Biochemist: The target is an AD domain-containing protein from Lichtheimia, possibly a single domain of it: MDIGDASNRLGYHVRVTLKGKGQDQCGFLYTVDPMSGNVVLLDCDNTPPNARVIMHHAIASVHVDTERCLGVKTMDAILQRTSFVCDDPAWLKTRRDALIKYLEKHRVPFRQDENDPVIHVLGRARVEPPYVVTSVFCDNSIIGKRVQELVMKLG

The starting design is a 91-residue minibinder: MSEEERERRERIREKRKALREYLRKWRERNGLPYLELYLSDEEDQPYYLQLGNIEVVVDEEDVEAFEEALQFLMRMRSLGRRFLRRRRRRR

Folding the sequences together gives this model.
């Protein structure tokens, strides 16, 4: 089946054959990226379930099992359970505390309001959970880049 | 072991070394110390990038293909959280 045709079969269980000697990849078809053709599967045979991304250049063919299907809400719930280390409350708390400690050590002005997980840095930047480079939002590009560099060094 | 096989093993070792160094720098730049790369010693086998319960299957070895895979992984992770947050707020 063509990758384009597979996008009409979201929610169905599929078997993806790979180029070369790779093992077949199976799961429920969560999405097909129309720009790249990358395929996202939910593998429900594991506890907790896995999400698998099969890059477009790895795909030889896609085989749909029309008798096995999940609804969108069910797939979203499964994906929430596969949301991994970054959404773990203990990990998030540790990361937040490490960011605060790093800002204090380097005397970078910041503010954190009670009951708000967002850390406001230099009065202009927002650092949202999970406190990684892509979680930095700032309308000033110079300040934003500086804060991204601070977050990058937090590891 | 033939000359061809010896050369093949060396190429695999050099690829593994280069990919590991590229990912070390990428992890540093993006703050993702828990990203893992699984490589096979056999040719024609896929490579796997793992971030918790998310696994990316990559068949191409060049740096551009891995860069594409890493960017897609970040987007896929962000997409899931954003959708779930919006649904919770509707309650």
């Amino acid at each position: 089946m063509d990758i384009g045709d597979a996008s009409n079969r979201l929610g169905y269980h599929v078997r993806v054959t790979l180029k070369g000697k790779g093992q077949d990849q199976c799961g429920f078809l969560y999405t097909v990226d129309p720009m790249s053709g990358n395929v996202v599967l939910l593998d429900c045979d594991n506890t907790p379930p896995n999400a698998r991304v099969i890059m477009h250049h790895a795909i030889a063919s896609v085989h749909v099992d029309t008798e096995r299907c999940l609804g969108v809400k069910t797939m979203d719930a499964i994906l929430q359970r596969t949301s991994f280390v970054c959404d773990d409350p203990a990990w998030l708390k540790t990361r937040r505390d490490a960011l605060i400690k790093y800002l204090e050590k380097h005397r970078v002005p910041f503010r954190q309001d009670e009951n708000d997980p967002v850390i406001h840095v230099l009065g202009r930047a927002r650092v949202e959970p999970p406190y990684v480079v892509t979680s930095v939002f700032c309308d000033n590009s110079i300040i934003g880049k500086r804060v991204q560099e601070l977050v990058m060094k937090l590891g | 072991m033939s000359e061809e096989e010896r050369e093949r093993r060396e190429r695999i070792r050099e690829k593994r070394k280069a990919l590991r160094e590229y990912l070390r720098k990428w992890r540093e730049r993006n703050g993702l110390p828990y990203l893992e790369l699984y490589l096979s010693d056999e040719e024609d086998q896929p490579y796997y990038l793992q971030l918790g319960n998310i696994e990316v299957v990559v068949d191409e070895e060049d740096v551009e293909a891995f860069e594409e895979a890493l960017q897609f992984l970040m987007r896929m992770r962000s997409l899931g959280r954003r959708f779930l947050r919006r649904r919770r707020r509707r309650r």

Where do the two meet?

Structural biologist: Every structure and outcome here is computed, and none comes from an experiment. The binder's third strand and the loop before it run alongside the target, with binder N53, E55 and V57 making backbone hydrogen bonds to target A51, V53 and M55. The binder's second helix also covers target V53 and M55, and its F72 reaches D33, N38 and V40. At the edges, binder Y34 rests against target V85, C86 and W91, and the binder loop from D44 to P46 meets target K21 and G22.

Biochemist: Call the best design at any point the parent. What does N53L+V56W do to the starting binder?

Structural biologist: The predicted effect is strongly negative. In the parent, loop residue N53 bonds to the backbone of target A51 and touches T82, while strand residue V56 sits against target V53 and M55. The mutant cannot be placed reliably. Tryptophan may be too bulky for the valine's space, but the two edits cannot be separated.

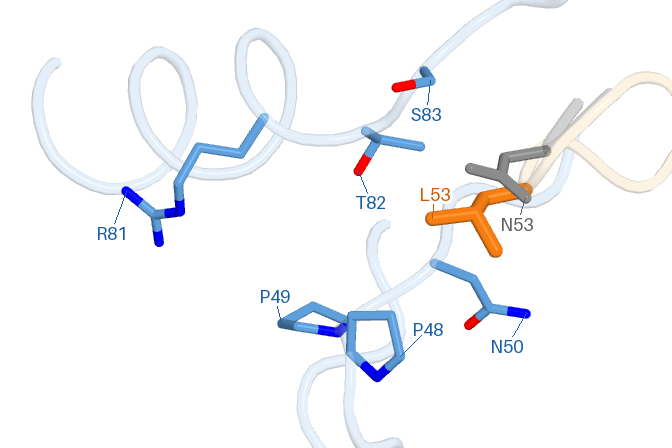
N53L near target P48, N50 and T82, with the old side chain gray, the new one orange and target residues blue. Here and below, any dashes link polar atoms that lie close in one sampled model; the discussion ignores those that don't recur across predictions.

Biochemist: What about N53H+M76V?

Structural biologist: That mutant is less likely to bind, by the model. H53 keeps the asparagine's contacts, adds packing against target P48 and hydrogen-bonds to N50. In the second helix, however, V76 loses the methionine's contact with target V53, and binder M74 leaves target T134. The shorter side chain at 76 may cost more than histidine gains.

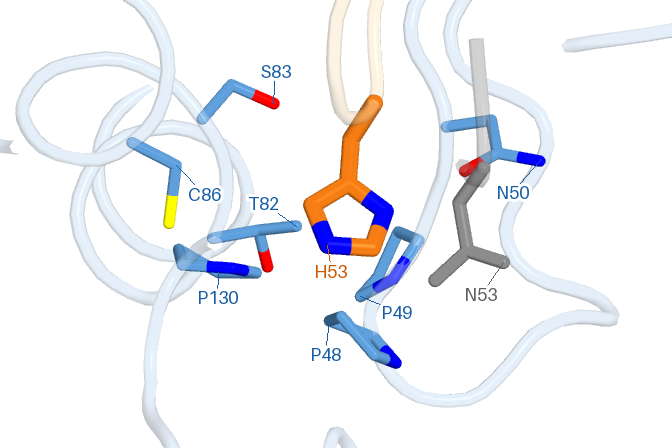
N53H with target P48, N50 and T82.

Biochemist: And N53R alone?

Structural biologist: The predicted effect is positive, and this mutant becomes the parent. Arginine preserves the backbone bond to target A51, lies against P48, and hydrogen-bonds to N50 and the P48 backbone. Binder R77 also gains contact with target V85. A long side chain ending in hydrogen-bond donors seems well suited to reaching this target loop.

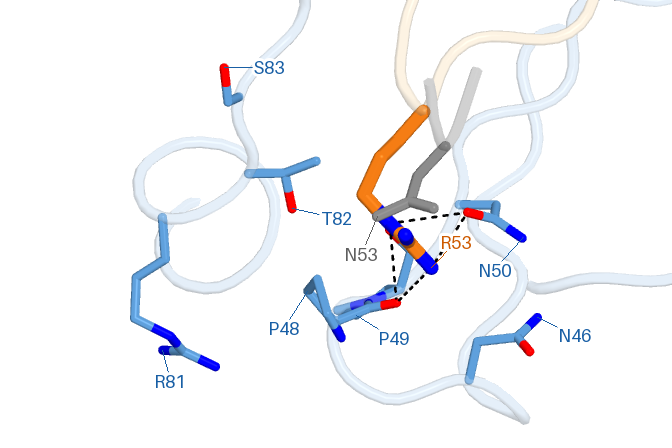
N53R with target P48, P49, N50 and T82.

Biochemist: How does R77N, in the second helix, fare?

Structural biologist: By the model, it is less likely to bind. The parent's R77 touches target V85 and hydrogen-bonds to T134. Asparagine stays against V85 and bonds to its backbone, but gives up T134, perhaps because it is too short to span both here.

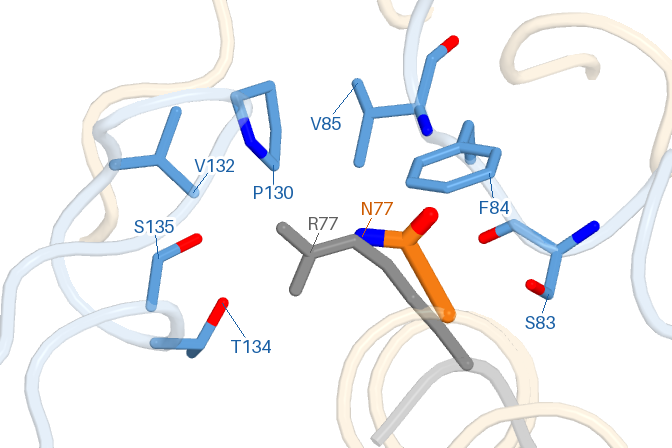
R77N with target F84, V85 and T134.

Biochemist: What happens with P33Y+Y34F, in the loop after the first helix?

Structural biologist: The pair has a negative predicted effect. In the parent, P33 meets target G155, and Y34 meets V85, C86 and W91. Afterwards Y33 has no stable partner and F34 only grazes target P129 and P130. Losing either the proline's rigidity or the tyrosine's hydroxyl could dislodge the loop.

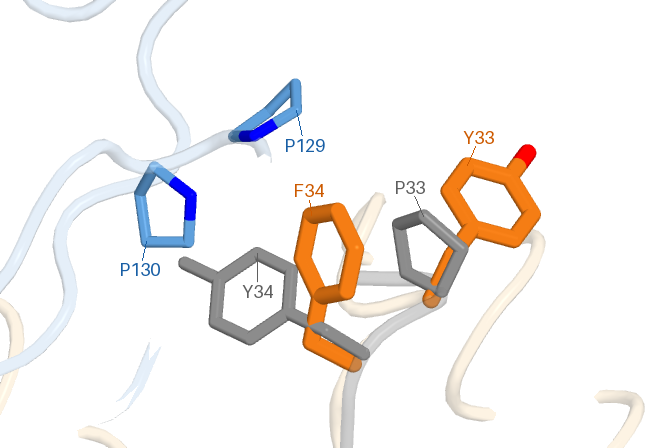
P33Y+Y34F near target P129 and P130, with the old binder superimposed on the new pose.

Biochemist: And V58K, in the third strand?

Structural biologist: The model makes it far less likely to bind. V58 lies against target M55 and H57, and with lysine no dependable arrangement emerges. A long, charged side chain probably fits poorly where a compact, strand-favoring one covers a methionine.

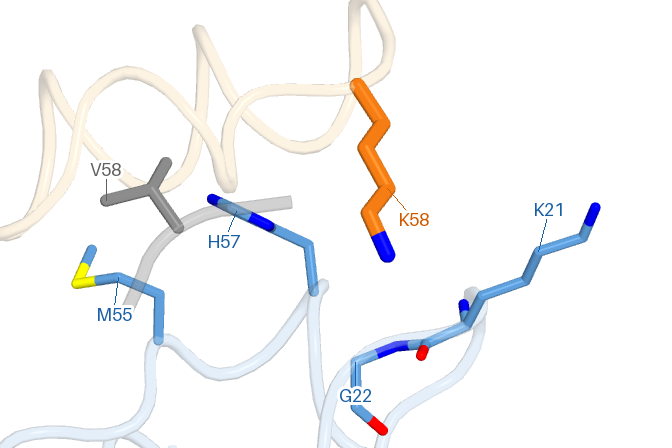
V58K superimposed on the earlier design's pose, with target K21, G22, M55 and H57.

Biochemist: What does the loop edit D44Q do?

Structural biologist: Its predicted effect is negative. Glutamine still touches target K21, but the backbone bond to that lysine disappears, as do binder Q45's contacts with it. New contacts elsewhere, including binder D59 with target G20, do not make up the difference. Aspartate's negative charge may help hold the loop beside the lysine.

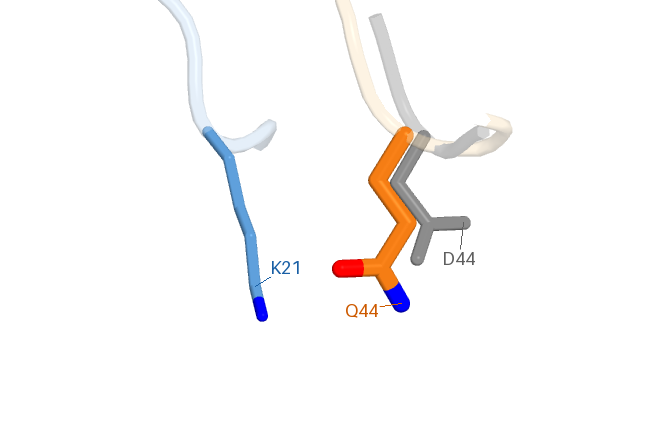
D44Q with target K21.

Biochemist: Back at position 53, what about R53V?

Structural biologist: Binding becomes much less likely, by the model. Valine retains the backbone bond to target A51 and touches N50 and T82, but loses P48 and the hydrogen bond to N50. The binder shifts, and its Y34 leaves target W91. This supports the idea that reach and polar groups matter at 53.

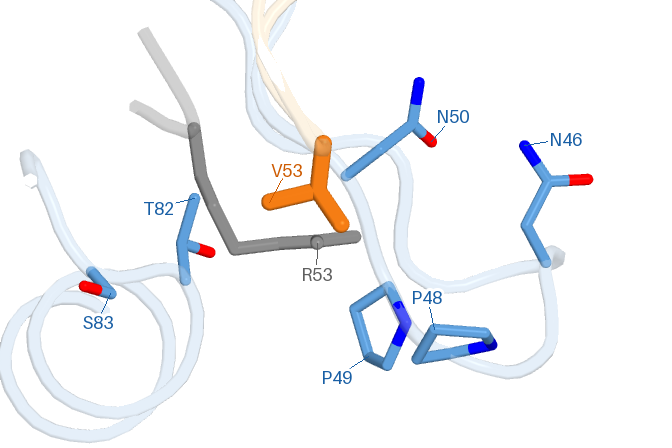
R53V with target P48, N50 and T82.

Biochemist: How about L51I+A69V?

Structural biologist: The predicted effect is large and negative. In the parent, second-strand L51 only brushes target F84, while second-helix A69 sits against target M55. The mutant has no trustworthy docked position. Valine could crowd the helix against M55, though the isoleucine may also contribute.

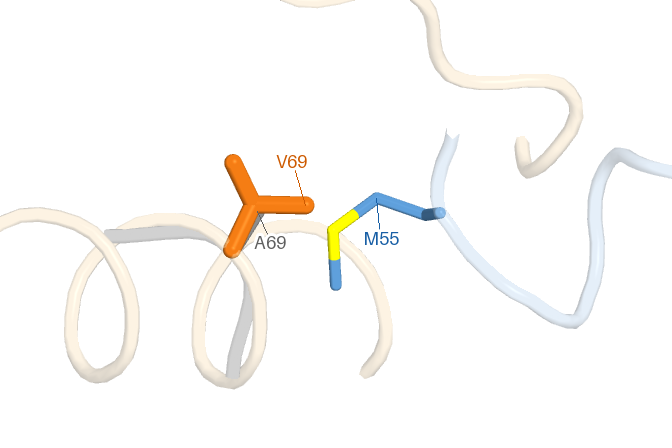
A69V superimposed on the earlier design's pose, with target M55.

Biochemist: And G52V, in the loop between the second and third strands?

Structural biologist: This mutant is far less likely to bind, by the model. G52 makes only glancing contact with target F84, yet the valine version cannot be positioned with confidence. Glycine allows backbone angles that valine resists, so the edit may distort the turn leading into the binding strand.

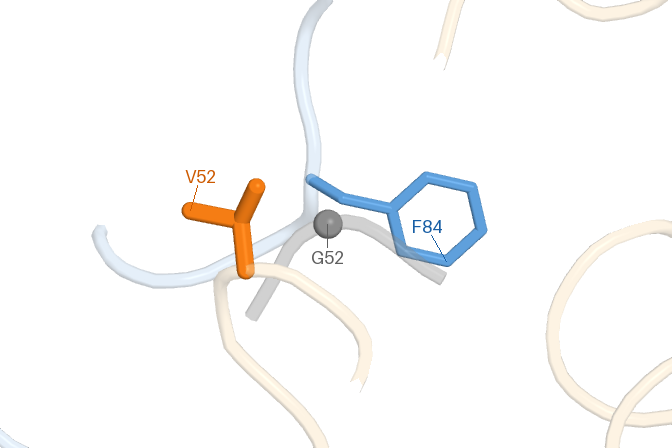
G52V with target F84.

Biochemist: What comes of N30R, in the first helix?

Structural biologist: The predicted effect is negative. N30 just skims target V132, and arginine finds no lasting partner. Binder R87 gains a salt bridge to target D33, but binder Y34, R53 and R77 lose, respectively, target W91, the P48 backbone bond and V85. The cost appears to be indirect.

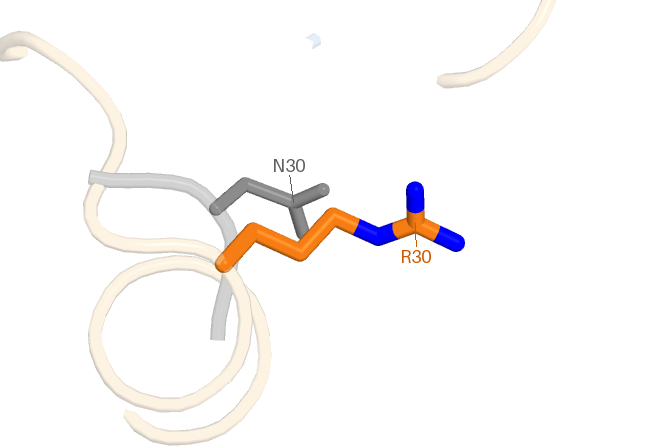
N30R with the old binder superimposed on the new pose and no target residue close enough to draw.

Biochemist: And its neighbor, R29K?

Structural biologist: The predicted effect is about neutral, and the parent stays. R29 scarcely reaches target M152, and lysine makes no consistent contact. Exchanging one positive side chain for another at the margin plausibly changes little.

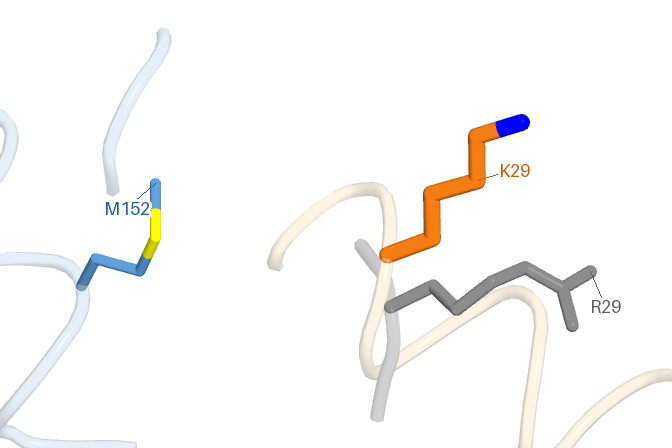
R29K with target M152.

Biochemist: What does V57I+R77N give?

Structural biologist: A mutant that is more likely to bind, by the model, so both edits join N53R in the parent. Like valine, I57 rests against target L18, Q25 and I54 and keeps the backbone bonds to V53 and M55. N77 now lies against target F84 and T134, replacing arginine's V85 contact and T134 hydrogen bond, and binder R53 gains target T82. Because R77N alone is unfavorable, isoleucine's extra carbon may be filling the patch better. But V57I never appears alone, so the gain may depend on the pair.

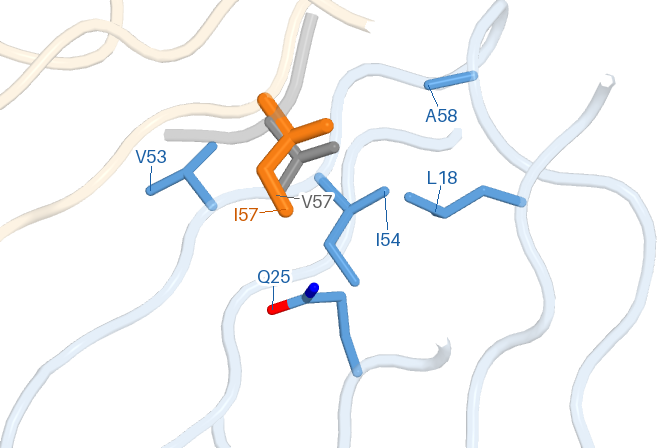
V57I with target L18, Q25, V53 and I54.

Biochemist: What about L19V+L70Y, in the first and second helices?

Structural biologist: The predicted effect is sharply negative. Neither leucine has a persistent target contact, nor does V19, while Y70 gains one with target T134. The contacts do not explain the drop, though disturbed packing within the binder might.

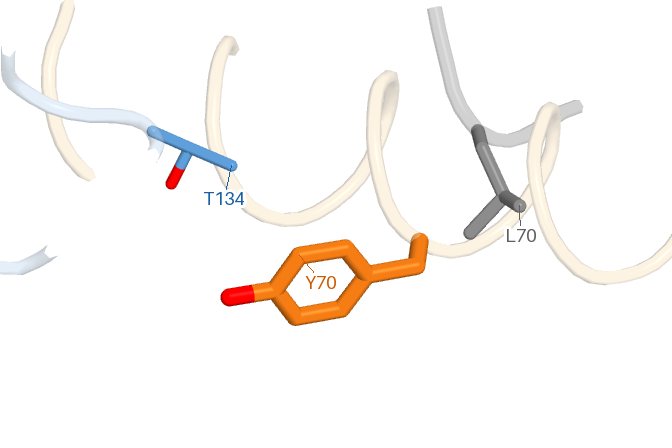
L70Y with target T134.

Biochemist: And V56I+S78R?

Structural biologist: By the model, binding is much less likely. I56 touches target V53 and M55 just as valine does, and second-helix position 78 has no regular partner before or after. The binder shifts, its R53 leaving target T82 and its V58 leaving H57. Extra bulk at 56 would also fit the N53L+V56W result, but neither mutant isolates that position.

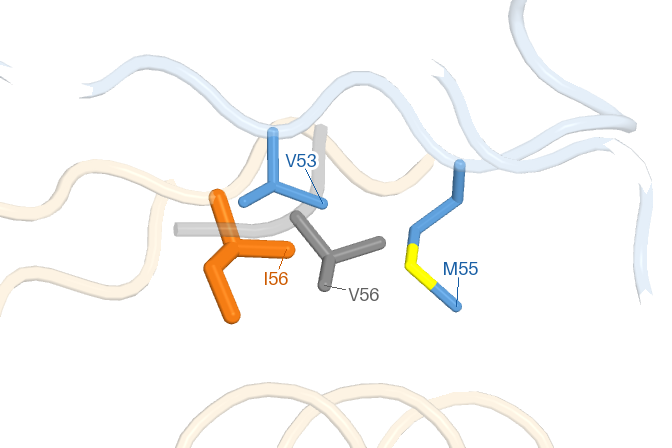
V56I with target V53 and M55.

Biochemist: How does R87Y, in the third helix, turn out?

Structural biologist: It has a strongly negative predicted effect. The parent's R87 has no settled contact, whereas tyrosine lies against target T31, D33 and V40 and hydrogen-bonds to D33 and N38. The binder moves, however, and its F72 loses D33 and V40. Tyrosine seems to compete for a surface that F72 already covers.

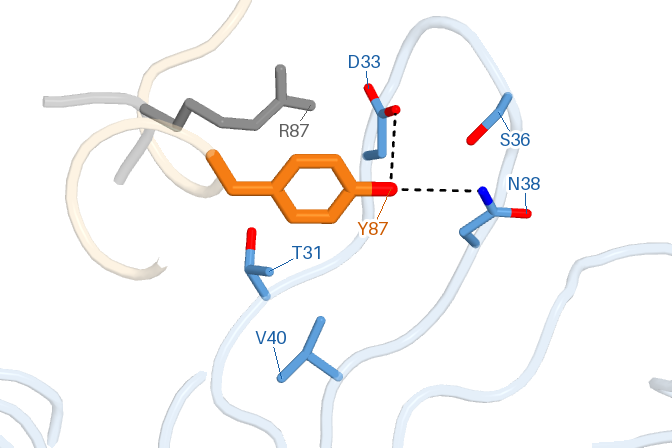
R87Y near target T31, D33, N38 and V40, with the old binder superimposed on the new pose.

Biochemist: And N77I?

Structural biologist: The model rates it less likely to bind. Isoleucine trades asparagine's contacts with target F84 and T134 for V85, while binder R53 leaves target T82 and picks up P49 and F84. As with R77N alone, losing T134 accompanies the decline and may contribute to it.

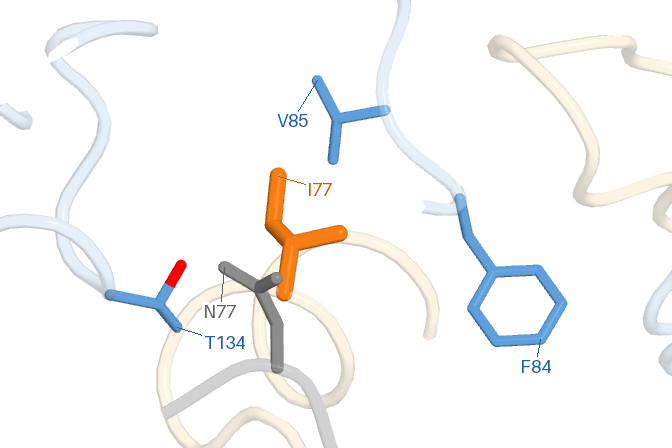
N77I with target F84, V85 and T134.

Biochemist: Which design is best overall?

Structural biologist: The one carrying N53R+V57I+R77N. By the model it is far more likely to bind than the starting design, and its interface is predicted with confidence. Its sequence is: MSEEERERRERIREKRKALREYLRKWRERNGLPYLELYLSDEEDQPYYLQLGRIEVIVDEEDVEAFEEALQFLMRMNSLGRRFLRRRRRRR

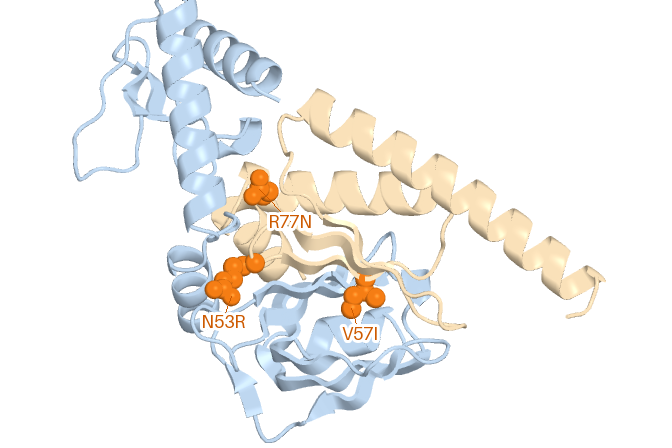
The final complex, with the target pale blue, the binder pale orange and the side chains of N53R+V57I+R77N as orange spheres.

Biochemist: So what does this target want from a binder?

Structural biologist: The predictions favor a strand paired with the backbone of target A51, V53 and M55. On the binder, they favor a long hydrogen-bond donor at 53, where arginine ends up reaching target P48, N50 and T82 and forming a salt bridge with D87. Branched hydrophobic residues suit the strand: valine at 56 and 58, and isoleucine at 57 against target L18, Q25 and I54, in combination with asparagine at 77 against F84 and T134.

The favored design also keeps binder A69 against target M55, M76 against V40 and V53, Y34 against W91, and D44 beside K21. Binder E55 pairs its charge with target R52, and aromatic F72 covers D33, N38, V40 and V53, though neither position is varied.

The predictions argue against valine at binder 52 or 53, lysine at 58 and a tyrosine at 87 that may compete with F72. More tentatively, since the edits come in pairs, they discourage extra bulk at 56 or 69 and changes to the leucines at 19 and 70. New contacts seem to help little when they displace those already holding the binder in position.